User: The target is ApaG from Shewanella pealeana: MNQLAASVSVDVQTAYIETQSSPDEDKYLFSYTITISNLSNEAITLKSRHWCITDADGRKSEVHGTGVVGETPTIKPNSSYEYTSGTVLETPLGVMEGSYTMVDSDGNEFEAPISAFRLSIPGLLH

The starting nanobody, numbered sequentially rather than by an antibody scheme, is: QVQLVESGGGVVQPGRSLRLSCAASGFTKFIIRTGWYRQAPGKQRELVAYIPEDLDKARYADSVKGRFTISRDNSKNTMYLQMNSLKPEDTAVYYCARLSSIPGENLYWGQGTQVTVSS

A model of the two together, with the target as the first chain:
């Protein structure tokens, strides 16, 4: 693991958006709010994202994209960047995981992993 | 047909105020957030402010906190950006943008409205 990657902390909070979901049509909308913390001594810039999304039926999909939410933020040392995005699953449960491609202050790229997190409607797993 | 139409831009002196409006139409489902971005000449586009669709708390870039206020009127499907105490650094094209989760992360952009703060 890159030394800088070990200094990047990714925290995720999720929510089920019932008002925009249609279980009768197998559409479950979730939001996720991600906080990316730079615990290193140098600025890092988020260049791109990669998601692997697995639903309860084992179906996998991948998302690649430049930046997040229309930005390629630079995160100063000992600072954080927070954003909210979302996804629609065809099952009431799923798992997201992935990575960000980051650039250090010298222009070198590295990967910051995003540990798997669950998307689930309320009350599904006791 | 998805549309976002901005209005309210103009040329103002430092310290004055402007109010931007964004009228939305053609959106149906899976809206995560709506907000304002800006792009100054020679710079990358940056987030100014947004409101998550199912959360009531607005978020702001540090450079505009305390000066700008984002709000929405759901009865008119319109979002506003009140910009107070404008500075030359606020000069940019301001874009309304709406994030949908289909497919994945899809941002819909307006055409932009120019704000120029000059002495």
């Amino acid at each position: 693991m890159n030394q800088l990657a070990a200094s990047v902390s990714v925290d995720v909070q999720t929510a089920y958006i019932e008002t925009q979901s249609s279980p009768d049509e197998d559409k479950y909308l979730f939001s996720y709010t991600i906080t990316i913390s730079n615990l290193s001594n140098e600025a890092i810039t988020l260049k791109s994202r990669h998601w692997c999304i697995t639903d309860a039926d084992g179906r996998k999909s991948e998302v690649h994209g430049t930046g997040v939410v229309g930005e390629t933020p630079t995160i100063k040392p000992n600072s954080s960047y927070e954003y909210t995005s979302g996804t629609v699953l065809e099952t009431p449960l799923g798992v997201m995981e992935g990575s960000y491609t980051m650039v250090d202050s010298d222009g070198n790229e590295f990967e910051a992993p995003i540990s798997a997190f669950r998307l689930s409607i309320p009350g599904l797993l006791h | 047909q998805v549309q976002l139409v901005e209005s309210g831009g103009g040329v103002v002196q430092p310290g004055r105020s402007l109010r931007l409006s964004c009228a939305a139409s053609g959106f149906t489902k899976f809206i995560i957030r709506t907000g304002w971005y800006r792009q100054a000449p020679g710079k990358q586009r940056e987030l100014v402010a947004y409101i998550p669709e199912d959360l009531d708390k607005a978020r702001y870039a540090d450079s505009v906190k305390g000066r700008f206020t984002i709000s929405r009127d759901n009865s008119k499907n319109t979002m506003y950006l009140q910009m107070n105490s404008l500075k030359p650094e606020d000069t940019a094209v301001y874009y309304c943008a709406r994030l949908s989760s289909i497919p994945g992360e899809n941002l819909y952009w307006g055409q932009g409205t120019q704000v120029t703060v000059s002495s």

Expert: All structures and outcomes here are model predictions, untested by experiment.

User: Which way do E53->I in CDR2 and S101->G in CDR3 together shift affinity?

Expert: Neither way; predicted affinity is about unchanged, so the starting design remains the parent, the best so far. Binder I53 rests against target Q20, which E53 only grazes. Binder G101 trades serine's packing on target G86 and T87 for a backbone-to-backbone hydrogen bond with V88. Elsewhere, binder R59 loses its salt bridge to target E82.

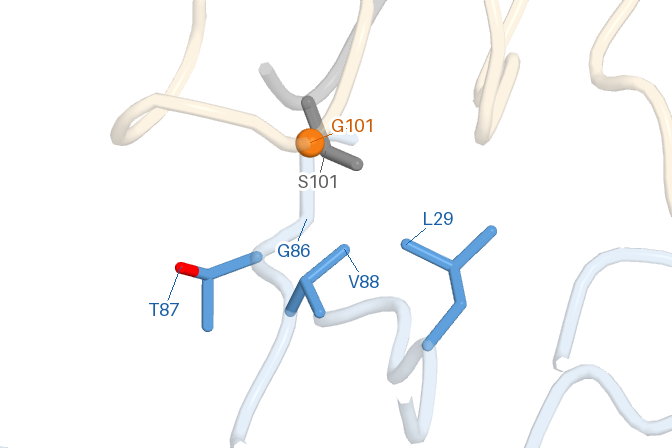
S101->G beside target L29 and G86 to V88, with the old side chain gray, the new orange and the target blue. The close-ups each come from a single predicted structure, whose polar contacts are dashed; the description keeps to bonds found in a majority of the models.

User: If I drop R33->W in CDR1, do I miss a better binder?

Expert: Yes, it is predicted to bind slightly better and becomes the parent. Tryptophan keeps arginine's contact with target V69 and its hydrogen bond to the T84 backbone, and adds packing against T84. A broad ring plausibly covers this patch better than a flexible, charged chain.

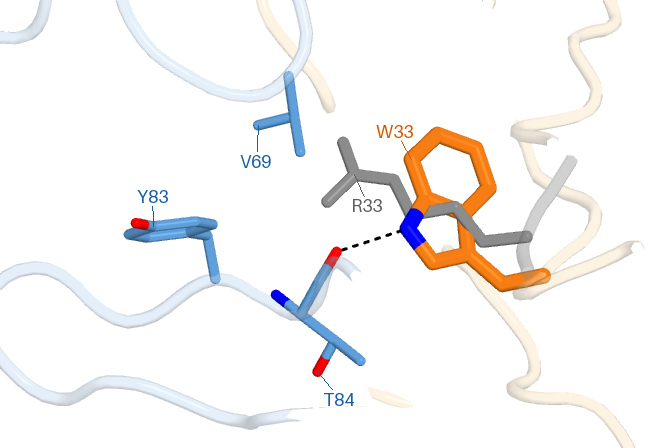
R33->W with target V69, Y83 and T84.

User: Should E53->I and S101->G, applied to this parent, make it bind worse?

Expert: No, the prediction is better binding, and both carry forward. Binder residue 53 touches target Q20 either way. Glycine replaces serine's hydrogen bonds to the target's G86 to V88 backbone with a direct backbone pairing to V88, while binder F30 gains a similar pairing with target Q20. Glycine may allow a closer approach, though neither substitution is isolated. The pair's benefit apparently depends on having W33.

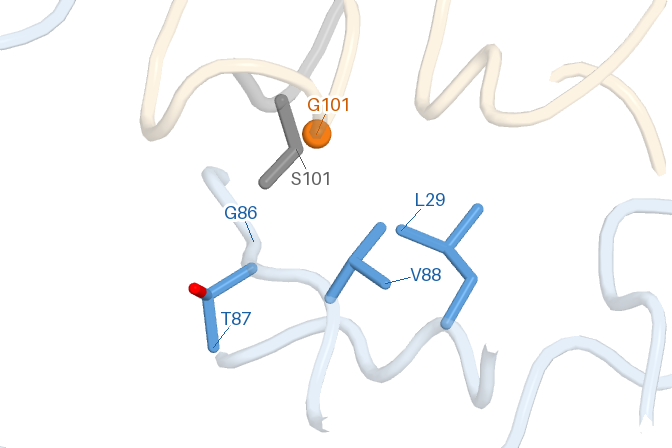
S101->G with target L29, G86, T87 and V88.

User: Would I102->Y with P103->G in CDR3 be a gain or a loss?

Expert: Neither, as modelled, so the parent stays. Binder I102 lies against target K27 and V88, whereas tyrosine only brushes V88. Binder position 103 makes no lasting contact in either form.

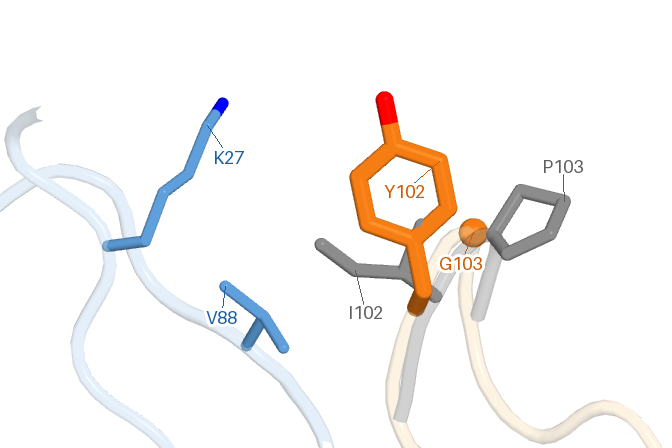
I102->Y and P103->G with target K27 and V88.

User: If the parent acquires I32->N in CDR1 and G101->F, where does binding move?

Expert: Sharply downward, the model predicts. Asparagine gives up isoleucine's packing on target L29, S85 and G86. Phenylalanine covers those residues but loses the backbone bond to target V88, and the binder shifts. A polar group at 32, crowding at 101 or both could be responsible.

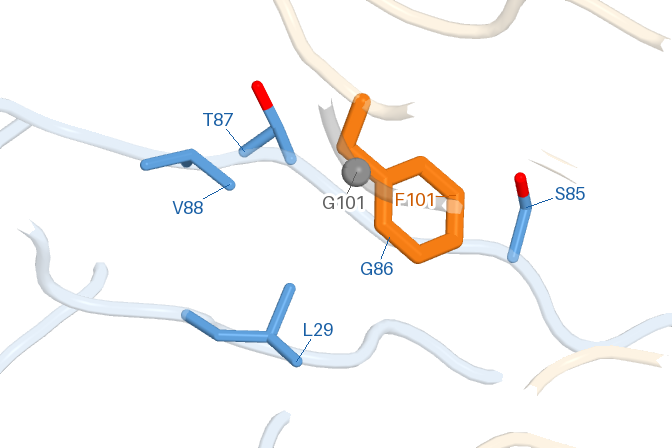
G101->F with target L29 and S85 to V88.

User: Predict how I53->L shifts affinity.

Expert: Expected affinity stays about level, and I53 is kept. Leucine has less contact with target Q20, suggesting that this packing is not critical.

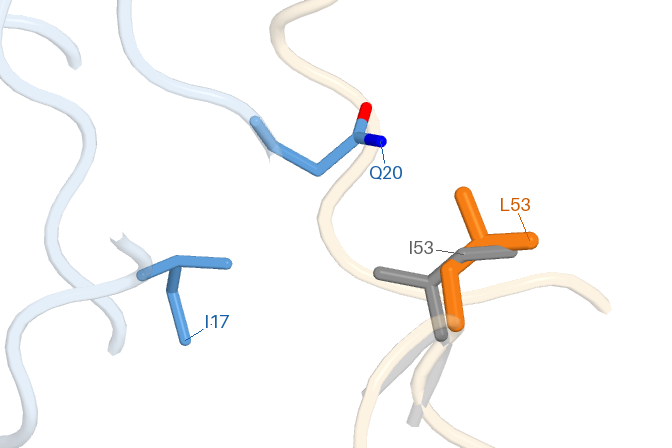
I53->L with target I17 and Q20.

User: I'm tempted to drop the candidate with W33->G and G101->A. Would I miss anything?

Expert: No, predicted binding declines. Binder position 33 loses its hold on target V69 and T84, alanine touches target T87 instead of pairing with V88, and the binder repositions. Losing the ring is a plausible cause, but alanine's share is unknown.

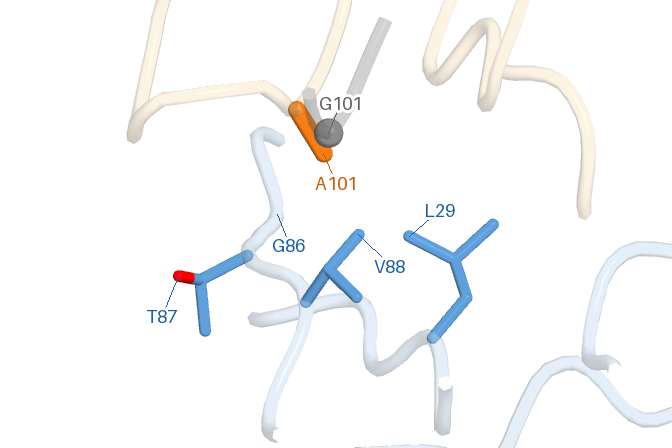
G101->A with target L29 and G86 to V88.

User: Should the candidate with L99->P in CDR3 bind worse than the parent?

Expert: Yes, far worse by prediction. Leucine's packing against target S85 disappears, the binder moves, and its F30 loses the backbone bonds to target Q20. Proline restricts the backbone and lacks an amide hydrogen, so it may also distort the base of CDR3.

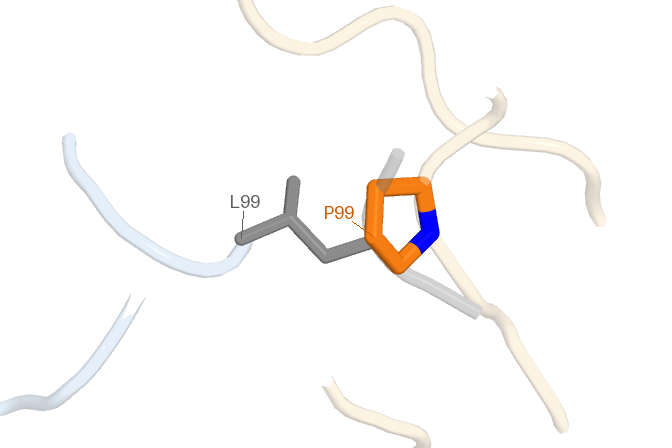
L99->P, with the old binder overlaid on the new pose.

User: Is I32->F with W33->H a gain or a loss?

Expert: A large predicted loss. Phenylalanine keeps target L29 and G86 but exchanges S85 for T87 and V88. Histidine retains target V69 while losing both packing and hydrogen bonding at T84. Aromatic character alone seems insufficient here; shape probably matters.

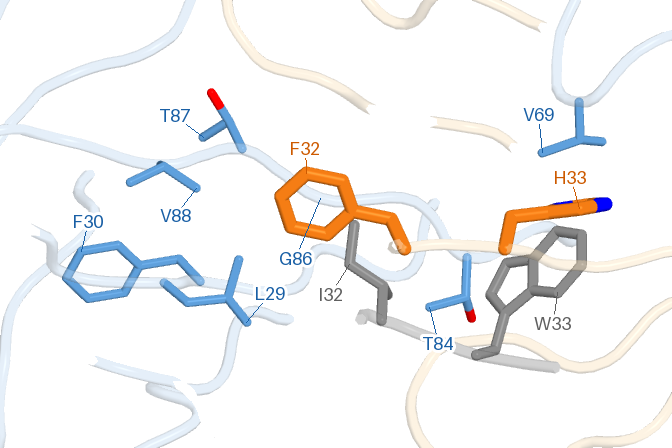
I32->F and W33->H with target L29, V69, T84 and G86 to V88.

User: Suppose the parent takes W33->L and, in CDR2, R59->N. Which way does binding go?

Expert: Far downward in the model. Leucine scarcely reaches target V69 and T84, which tryptophan covers, and neutral asparagine cannot keep arginine's salt bridge with target E82. Either loss may contribute.

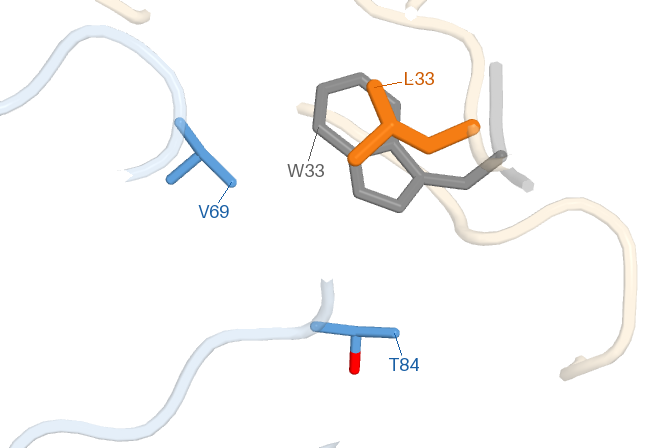
W33->L with target V69 and T84.

User: In which direction do T34->E in CDR1 and G104->D in CDR3 shift affinity?

Expert: Upward; affinity is expected to rise, and this candidate becomes the parent. Where glycine has no stable contact, binder D104 forms a salt bridge with target R49 and packs against V63. Binder residue 34 has no persistent contact before or after. Charge pairing is the likelier explanation, but an indirect effect of E34 remains possible.

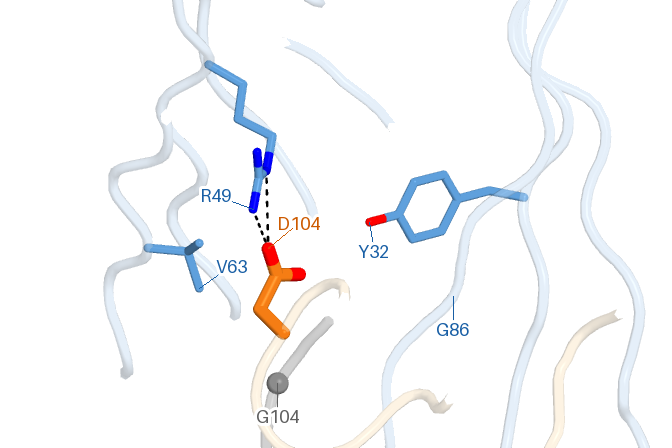
G104->D with target Y32, R49, V63 and G86.

User: Would discarding D54->S in CDR2 cost me a better binder?

Expert: No, computed binding is about the same, so D54 stays. Aspartate touches target I17 and T19 and hydrogen-bonds to T19 and the E18 backbone. Serine loses all this, so these contacts may barely repay the cost of pulling a charge from water.

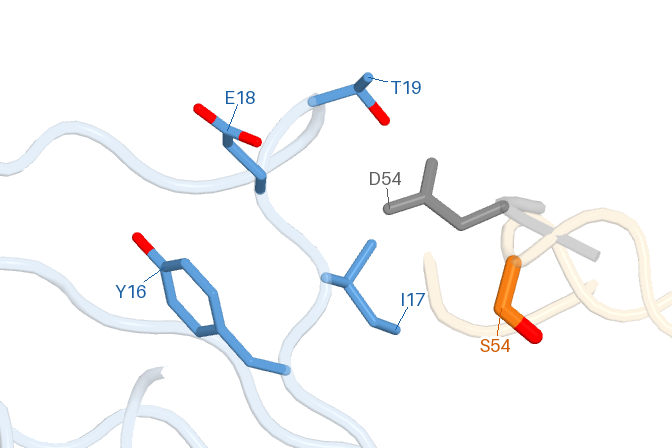
D54->S with target Y16 to T19.

User: Should F30->N in CDR1 weaken binding?

Expert: No, it is predicted to roughly match the parent, which is retained. Asparagine loses the ring's packing on target K27 and L29 but keeps V88 and adds a backbone pairing with Q20, perhaps in compensation.

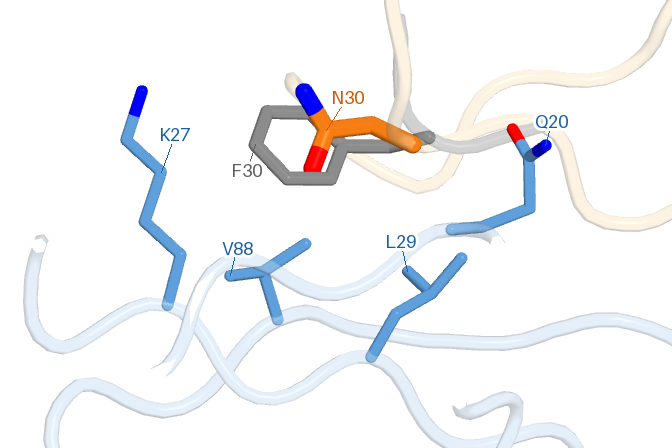
F30->N with target Q20, K27, L29 and V88.

User: Would D54->L with D104->Q be a gain or a loss?

Expert: A large loss, as modelled. Leucine keeps target I17 and reaches S31 and T84, but forfeits aspartate's hydrogen bonds. Glutamine gives up the salt bridge to target R49 and bonds to T87 and V88 instead. The binder shifts, and its F30 and I31 lose their backbone bonds to target Q20, so the damage may extend beyond either site.

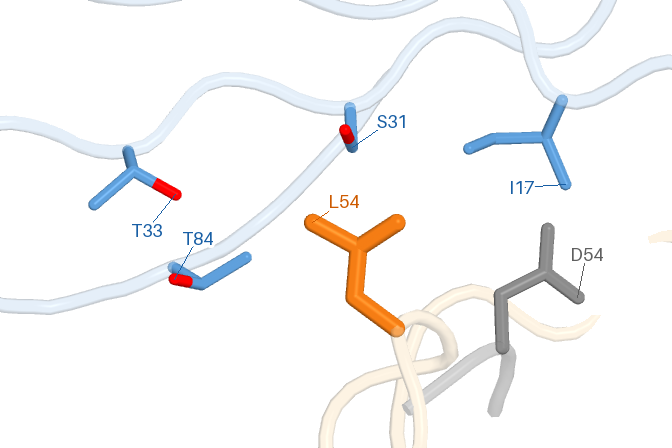
D54->L with target I17, S31, T33 and T84, the old binder overlaid on the new pose.

User: If the parent acquires K29->L in CDR1 and G101->Y, how does binding move?

Expert: Steeply downward, by prediction. Binder residue 29 only skims target Q20 either way. Tyrosine presses onto target L29 and G86 to V88, which glycine just grazes, while binder F30 loses contact with L29 and V88. As with phenylalanine, bulk at 101 may disturb CDR1.

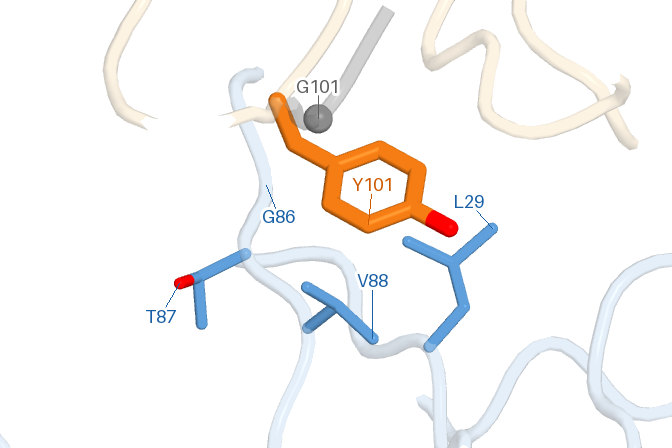
G101->Y with target L29 and G86 to V88.

User: Predict the affinity shift for D54->Q with D104->M.

Expert: Little change is expected, and the parent stands. Glutamine keeps contact with target I17 and bonds to the Y16 and E18 backbones. Methionine trades the salt bridge for packing on target W51, I53, V63, T87 and M96. That largely nonpolar patch may offer an alternative to charge pairing.

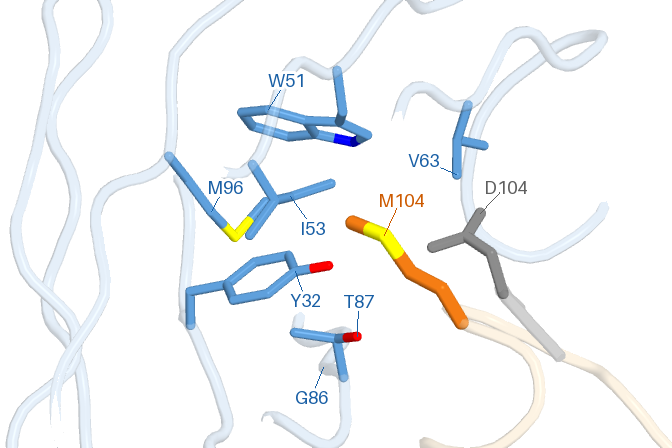
D104->M with target W51, I53, V63, T87 and M96.

User: Can I drop R59->K without missing a better binder?

Expert: Yes, modelled binding is about equal, so R59 stays. Lysine preserves the salt bridge with target E82, suggesting that either positive side chain serves.

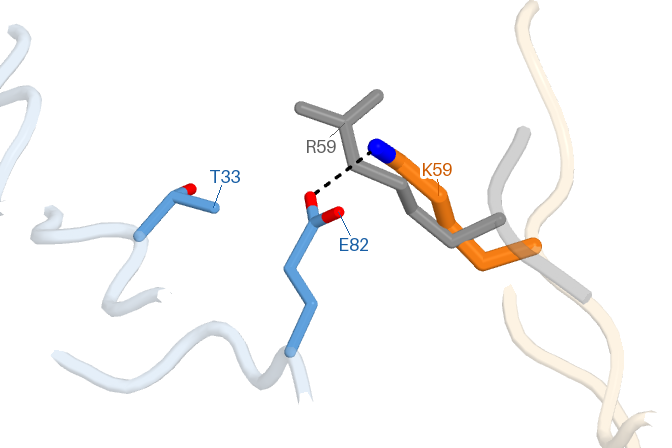
R59->K with target T33 and E82.

User: Should the candidate combining W33->G with Y50->V in CDR2 bind worse?

Expert: Yes, it is predicted to be worse than the parent. Both original rings pack against and hydrogen-bond to target T84, and tryptophan also covers V69. Neither smaller replacement holds a contact, and the binder shifts, probably for lack of that support.

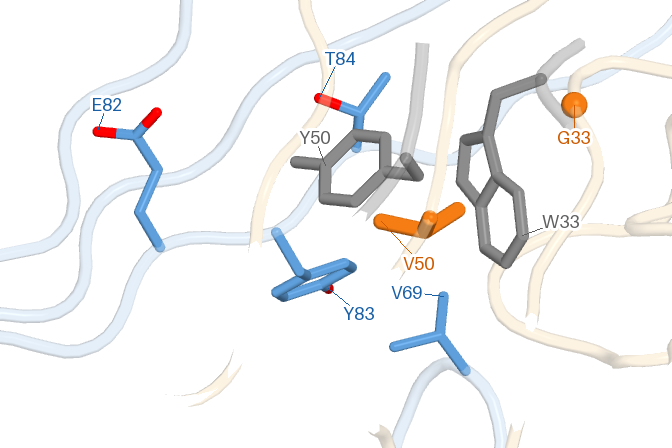
Y50->V and W33->G with target V69 and E82 to T84.

User: Is W33->H with L107->H in CDR3 a gain or a loss?

Expert: A large predicted loss. Binder H107 touches target V69 more fully than leucine does, but binder H33 again lets go of target T84, and the pose changes. These contacts do not explain why histidine pairs at 33 fare worse than glycine pairs.

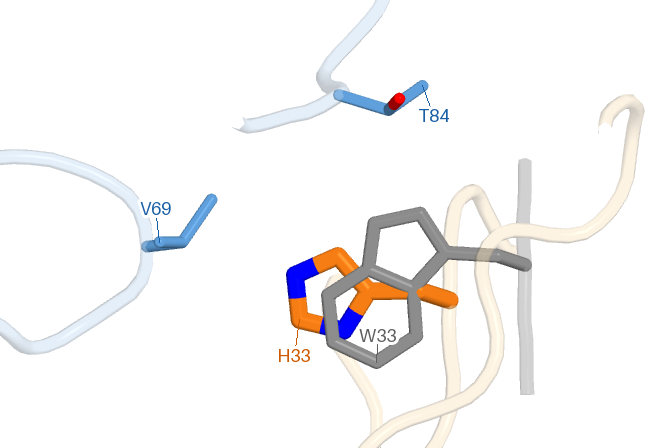
W33->H with target V69 and T84.

User: Which design is best overall?

Expert: The one carrying R33->W, T34->E, E53->I, S101->G and G104->D: QVQLVESGGGVVQPGRSLRLSCAASGFTKFIIWEGWYRQAPGKQRELVAYIPIDLDKARYADSVKGRFTISRDNSKNTMYLQMNSLKPEDTAVYYCARLSGIPDENLYWGQGTQVTVSS

It is predicted to bind far better than the start, with a confidently modelled interface.

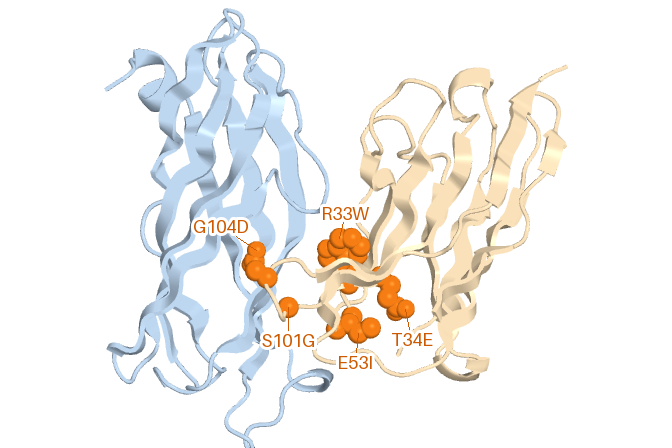
The final complex, with the target pale blue, the binder pale orange and side chains that differ from the start as orange spheres.

User: What does this target want from a binder?

Expert: The predictions favor close coverage of the target's T84 to V88 strand and neighboring V69. On the binder, that means tryptophan at 33, supported by Y50, aliphatic side chains at 32 and 99, and glycine at 101, which helps alongside I53 once W33 is present.

Around this core, they favor complementary charges: binder D104 and E105 facing target R49, and arginine or lysine at 59 facing target E82. Methionine at 104 also serves when paired with Q54. Binder residues 30 and 31 hold target Q20 through their backbones, and binder positions 30, 53, 54, 102 and 103 tolerate some variation.

They disfavor proline at 99 and, on evidence from paired substitutions only, smaller residues at 33, aromatic bulk at 101, asparagine or phenylalanine at 32, and L54 combined with Q104.